Side-chain changes in a minibinder against PhoU

The target was the phosphate-specific transport system accessory protein PhoU from Candidatus Enteromonas: MENRVEKSLLSIRGQLTKLAFASVSALKKSKQALKTLDKPLCRQIIDGDAEIDAMEEALEKECFSVLLLDSPFAADFLFVSSSLKMITDLERIGDYAVDVAEEVFYLPEGQKLHLDDLELLFDYVLDLLSVAVDAFLNSDLEKARSLSRLDDKIDRLFVKVRQDIAKGLGEKSIDPEEGIVASLIAKYLERVADHAVNIGEWVDYAKTGAHQNS

The starting design was a 91-residue minibinder: SEEKEEKREMLERARSMIELFEEFLEWVEENGIDALKEFLNEYGDDFEDNHISLVKALLSFDSEEAAKKFIKNMLEIFKNYEKKLEEELKQ

In silico complex, binder last:
Amino acid sequence: MENRVEKSLLSIRGQLTKLAFASVSALKKSKQALKTLDKPLCRQIIDGDAEIDAMEEALEKECFSVLLLDSPFAADFLFVSSSLKMITDLERIGDYAVDVAEEVFYLPEGQKLHLDDLELLFDYVLDLLSVAVDAFLNSDLEKARSLSRLDDKIDRLFVKVRQDIAKGLGEKSIDPEEGIVASLIAKYLERVADHAVNIGEWVDYAKTGAHQNS
Amino acid sequence: SEEKEEKREMLERARSMIELFEEFLEWVEENGIDALKEFLNEYGDDFEDNHISLVKALLSFDSEEAAKKFIKNMLEIFKNYEKKLEEELKQ
């Protein structure tokens, strides 16, 4: 009985690691597709979401099996339930990667986004997400709590990106379609950052259970 | 089928968890987390095996706000799973 729960926990950690890296990879590819206007890559990101969805469904089923059938100890209960919350956030992040890829098709042929702050926002959000995923997978509470500093930078940069788009539209230095696409992508990135912060919150829940006996 | 019977078992267990979490939330909102902790410390070993893990996890929280947030998060998780299983079983 205890050996089966330990094997299930290892399996959950392994699958969660694969799911997290797949979600991060999809977002990284969406940045690359946007930067290079690579429509075949956009199609790969969109089509690849089904595989991410299947990974999520399989992992979710194993998590519920542990919680409802296997009577795990309190710390393991908190870890598995926190993993279920993280799975939801990762699924949403994958959805936003698809949304970014879909927006590339609305850009006029050959017209790249020339908003340096949007690219920087993308980089900060990818960094925030990578730090959040690493913190959860390693149960690193200090790293999880450090997310607020990077999130503060992202919040400020998001405001600046919105201001840059508005100014460019007013000055007619940004085409209206470019402005719409940039605004939507900036919003999707802000949503990804929200989900990355949520992932950090789940480290606190899992860590609380791990420290019960101390 | 064997798959459908397995889903019915999981649905029943999820509903049991939902009922328990709803009772705990009501108790905490009416009496505070300390009263619930005292009750669970005295009678917690009387719960079924899958509920014992929940009881011990709940006892690990130091603040009423954290405990309520945990209970509400678990209710969301299990209620969503309940809906998913109900939908799958209609097929």

The site was largely helical. It combined nonpolar target residues, including Phe64, Leu68, Phe77, Leu78, Trp202 and Tyr205, with charged ones such as Glu60, Lys85 and Glu201, and the binder faced it with helices 1, 3 and 4. All structures and binding outcomes here were computed, with no affinity measurements behind them.

The first mutant carried D49N in helix 3, where Asp49 grazed target Ser71. With this change, the binder was predicted to bind about as well as the starting design. Asn49 made the same marginal contact, suggesting that the charge mattered little, and the change was dropped.

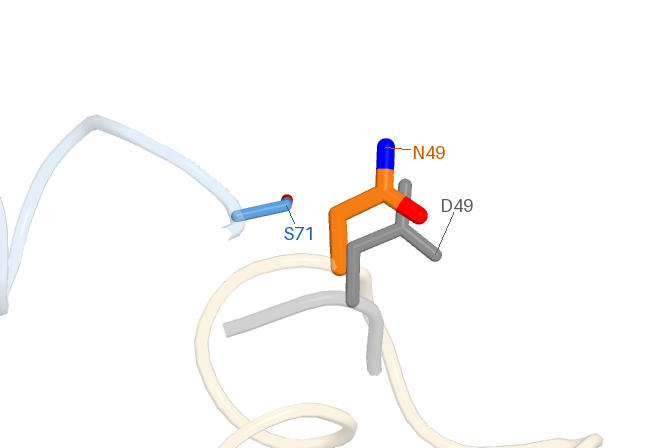
D49N beside target Ser71, with the old side chain in gray, the new one in orange and the target in blue. Throughout, dashed lines are the polar contacts of just the one model drawn; the text goes by what most predictions agree on, which may be fewer bonds.

The next mutant combined A66K and N73V in helix 4. Ala66 had no steady contact, and Asn73 lay against target Lys85. Adding the pair was expected to tighten binding, and both were carried forward. Lys66 hydrogen-bonded to the backbone of target Thr208, while Val73 kept the Lys85 contact and reached target Trp202 and Tyr205. A nonpolar valine plausibly suited those rings better than an amide, although neither change was tested alone.

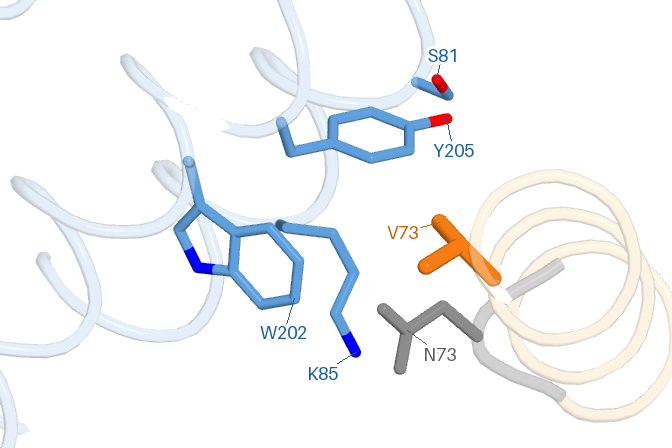
N73V among target Ser81, Lys85, Trp202 and Tyr205.

I77L altered a helix 4 residue that rested on target Phe64, Ser81, Leu84 and Lys85. Carrying it, the binder was predicted to bind better than the best design so far, and the change was kept. Leu77 only brushed those residues and target Thr88, but contacts appeared elsewhere, including binder Ala14 with target Leu68 and binder Ser60 with target Gln212. Moving the side-chain branch away from the backbone may have let the helices settle differently; the local contacts did not explain the gain.

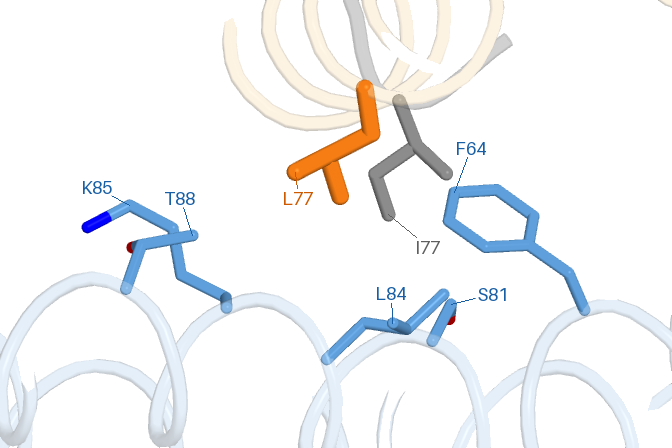
I77L among target Phe64, Ser81, Leu84, Lys85 and Thr88.

S60L and K69R came together. Ser60 in helix 3 hydrogen-bonded to target Gln212, and Lys69 in helix 4 formed a salt bridge with target Glu201. This form performed worse in the predictions than the best design so far and was set aside. The binder shifted, placing Leu60 against target Ala74 and Gln212, and Arg69 against target Tyr205. The new packing may not have repaid the loss of both polar interactions.

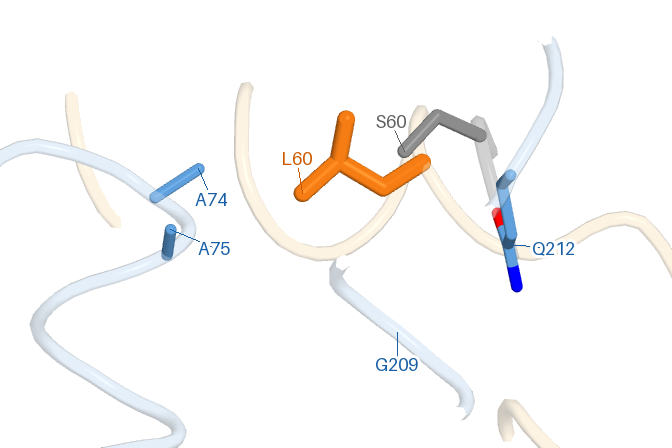
S60L near target Ala74, Gly209 and Gln212, with the old binder laid onto the new pose.

Another mutant joined L54N, K66M and V73S. Leu54 in helix 3 touched target Phe77, Lys66 now paired with target Asp204 and contacted Tyr205, and Val73 met target Lys85 and Trp202. With these changes, the binder was predicted to bind far worse. Asn54, Met66 and Ser73 still touched the aromatic residues, but the salt bridge was gone. That loss, or the placement of polar groups against nonpolar rings, could have been responsible.

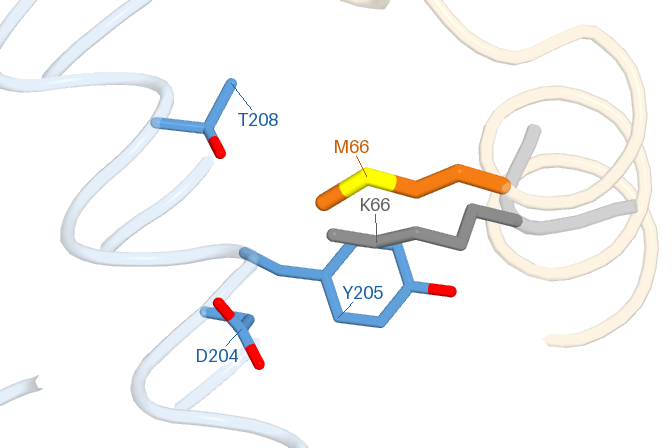
K66M beside target Asp204, Tyr205 and Thr208.

L54I was then paired with M74R. Leu54 lay on target Phe77, and Met74 in helix 4 on target Ser81 and Trp202. Adding these changes was expected to weaken binding greatly. Ile54 kept its contact, while Arg74 hydrogen-bonded to target Ser81, Ser82 and the Tyr205 backbone in a shifted pose. Burying a charge probably cost more than those bonds returned, though a contribution from Ile54 could not be excluded.

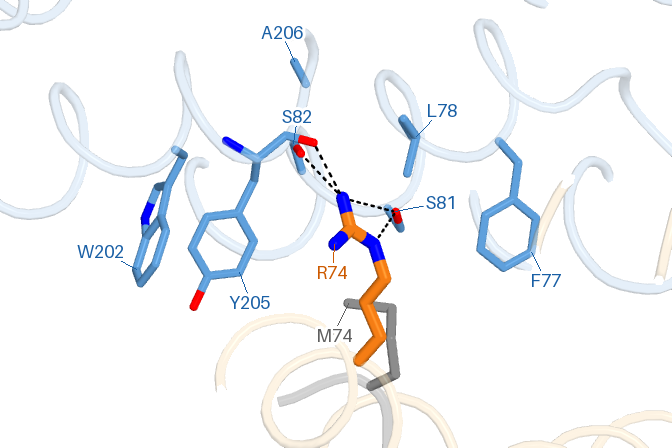
M74R among target Phe77, Ser81, Ser82, Trp202 and Tyr205.

L54A, made alone, shortened the same helix 3 side chain on target Phe77. Carrying it, the binder was modelled to bind like the best design so far, which stayed unchanged. Ala54 still reached Phe77, and neighbouring binder Ser53 gained contacts with target Pro72 and Phe77 as some helix 1 contacts lapsed. A large side chain appeared unnecessary at position 54.

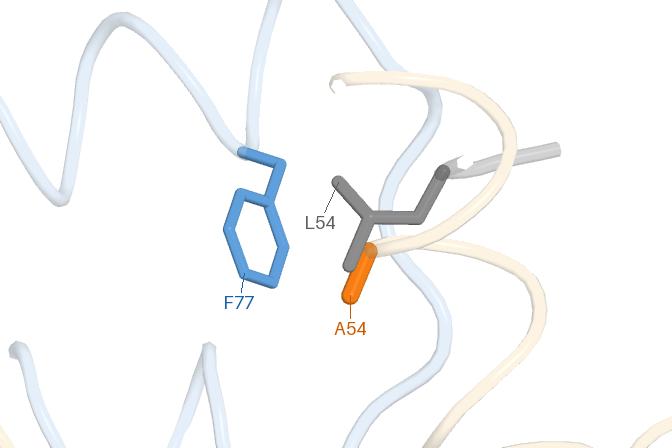
L54A beside target Phe77, with the old binder laid onto the new pose.

Y81L replaced a helix 4 tyrosine that spanned target Glu60, Phe64 and Leu68. The computed performance of this form was on a par with the best design so far, and it was not adopted. Leu81 retained only Phe64, suggesting that nonpolar contact with that ring was sufficient here.

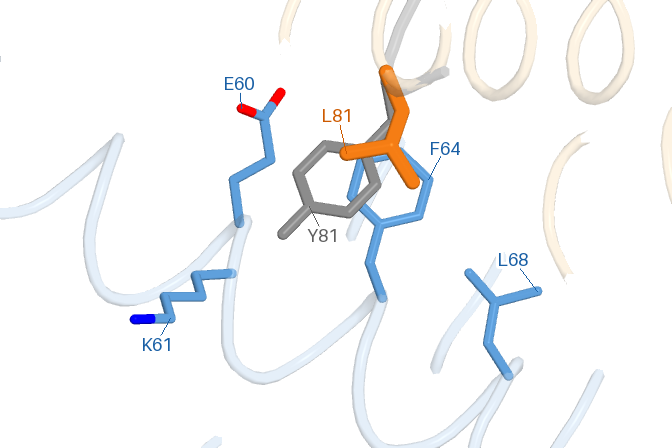
Y81L near target Glu60, Lys61, Phe64 and Leu68.

D62P and L75I followed. Asp62, in the loop before helix 4, sat near the like charge of target Asp204, while Leu75 in helix 4 made no lasting contact. With both changes, the binder was predicted to bind about equally well, and neither was kept. Neither new residue engaged the target, and removing the apparent repulsion brought no evident benefit.

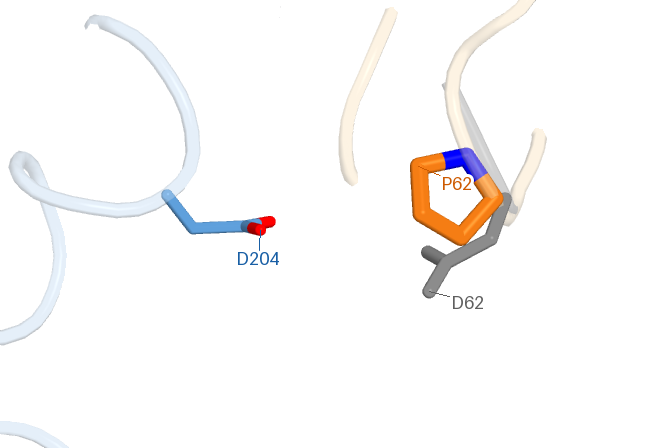
D62P near target Asp204.

F21A removed a helix 1 ring that touched target Phe77. Adding it was expected to make little difference to binding, and Phe21 was retained. Ala21 had no steady contact, but binder Ser53 and Ala57 gained contacts with target Phe77 and Leu78, respectively, which may have compensated.

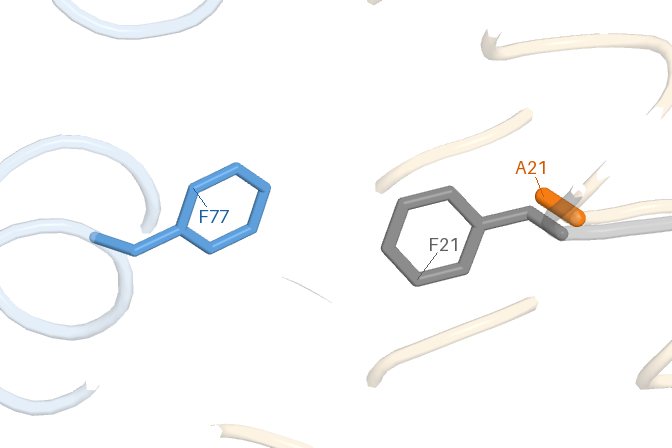
F21A near target Phe77.

The next mutant combined S53D, F61Y and F78Q. Ser53 contacted target Phe73 and the Ala74 backbone, loop residue Phe61 lay on target Tyr205 and Thr208, and Phe78 in helix 4 nestled among target Phe64, Leu67, Leu68 and Phe77. Carrying all three changes, the binder was predicted to bind far worse than the best design so far. It could not be placed reliably, so its new contacts were unknown. An amide in the nonpolar patch and a charge near backbone carbonyls were both plausible causes.

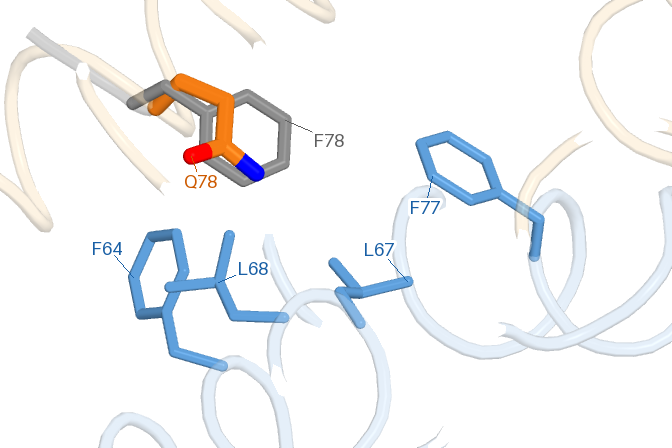
F78Q among target Phe64, Leu67, Leu68 and Phe77, with the mutant laid onto the earlier design's pose.

F21Y and F78Y added hydroxyls to the binder ring on target Phe77 and to the ring in that same nonpolar patch. This form performed about as well in the predictions as the best design so far and was not carried forward. Tyr21 only grazed Phe77, while Tyr78 held target Phe64 and Leu68. Keeping an aromatic ring at position 78 seemed to preserve enough packing.

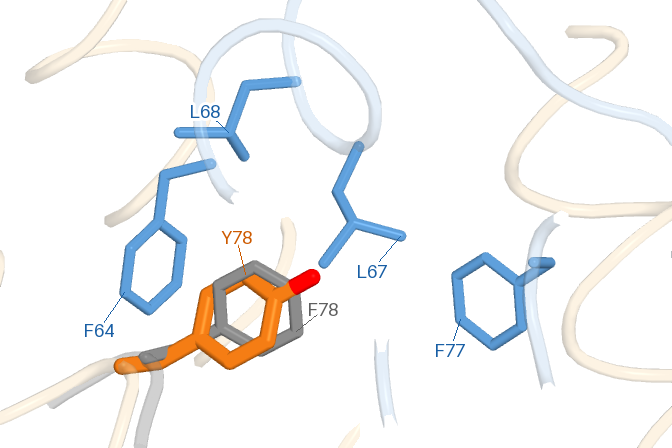
F78Y among target Phe64, Leu67, Leu68 and Phe77.

F70M, L77V and Y81E all fell in helix 4. Phe70 contacted target Phe77, Leu78, Ser81, Trp202 and Tyr205; Leu77 lightly touched the surface around target Leu84; and Tyr81 met target Glu60, Phe64 and Leu68. With these changes, the binder was predicted to bind far worse, and no dependable bound structure emerged. Since leucine had been tolerated at position 81, loss of that ring alone was an unlikely cause. A negative charge near target Glu60, or reduced packing at positions 70 and 77, could have contributed.

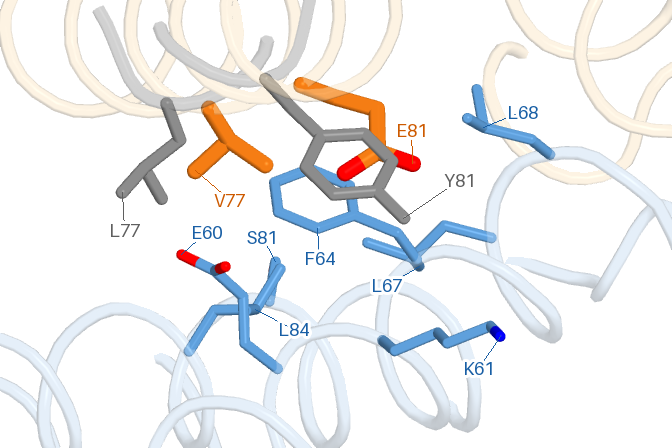
L77V and Y81E near target Glu60, Phe64, Leu68 and Leu84, with the mutant laid onto the earlier design's pose.

L54A and K69R were then revisited alongside F61L. Leu54 touched target Phe77, Phe61 lay on target Tyr205 and Thr208, and Lys69 paired with target Glu201. Adding the three changes was expected to tighten binding, and all were kept. In a shifted pose, Ala54 stayed on Phe77, Leu61 met target Leu78, and Arg69 held the Glu201 salt bridge while lying against target Trp202 and Tyr205. Arginine's flat, charged end can serve both roles. However, L54A alone had been neutral, and K69R had lacked that bridge in the poorer S60L mutant, so the benefit probably depended on context.

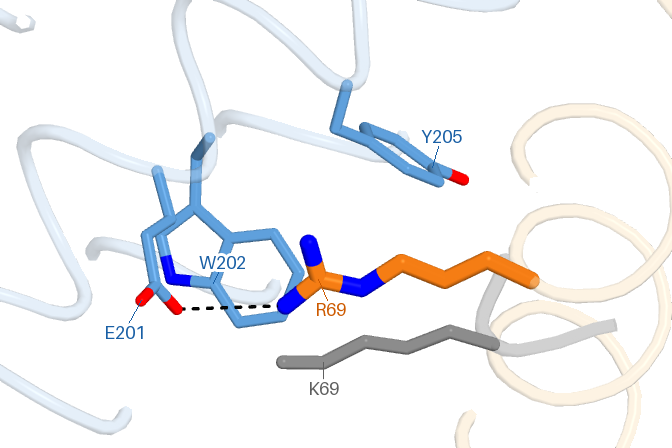
K69R beside target Glu201, Trp202 and Tyr205.

On that background, K66Y was combined with F70S. Lys66 hydrogen-bonded to the backbone of target Asp204 and Lys207, and Phe70 bridged target Phe77, Leu78 and Tyr205. Carrying the pair, the binder was predicted to bind far worse than the best design so far. Tyr66 touched target Thr208 without those hydrogen bonds, and Ser70 retained only Tyr205. Either the missing polar anchor or the space left by the ring could have explained the decline.

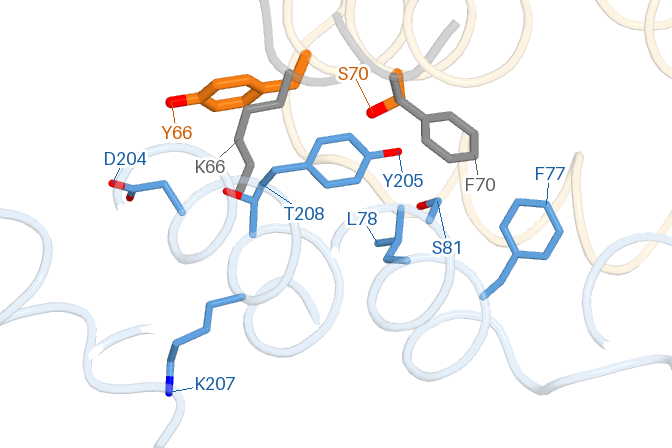
F70S and K66Y among target Phe77, Leu78, Asp204, Tyr205, Lys207 and Thr208.

The best design overall carried L54A, F61L, A66K, K69R, N73V and I77L. It was predicted to bind far better than the starting design, with a confidently modelled interface. Its sequence was: SEEKEEKREMLERARSMIELFEEFLEWVEENGIDALKEFLNEYGDDFEDNHISAVKALLSLDSEEKAKRFIKVMLELFKNYEKKLEEELKQ

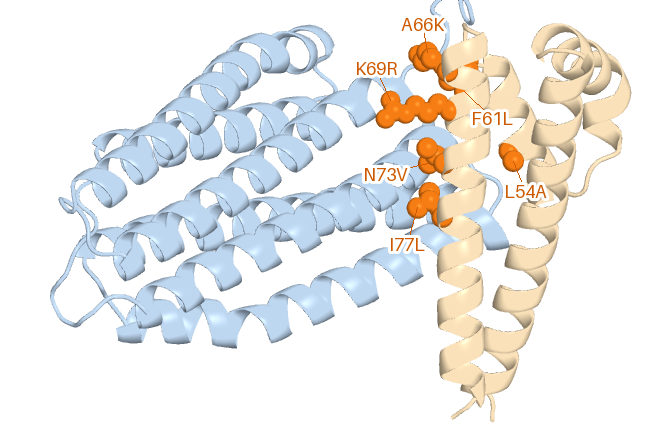
The final complex, with the target in pale blue, the binder in pale orange and the side chains that differ from the start as orange spheres.

Overall, the predictions favored a nonpolar face on binder helix 4, made of Phe70, Val73, Met74, Leu77 and an aromatic residue at 78, covering the target from Phe64 and Leu68 through Phe77 to Trp202 and Tyr205. Binder Met10, Arg13 and Met17 also covered target Leu68, though they were never varied. Toward the edge, the favored combination placed Leu61 on target Leu78, Lys66 near target backbone carbonyls and Arg69 beside target Glu201. Binder positions 21 and 54 tolerated alanine, and position 81 tolerated leucine. The predictions disfavored mutants that removed the ring at 70, put polar or charged groups at 73, 74 or 78, or introduced acids at 53 or 81, although each of these was tested only alongside other changes.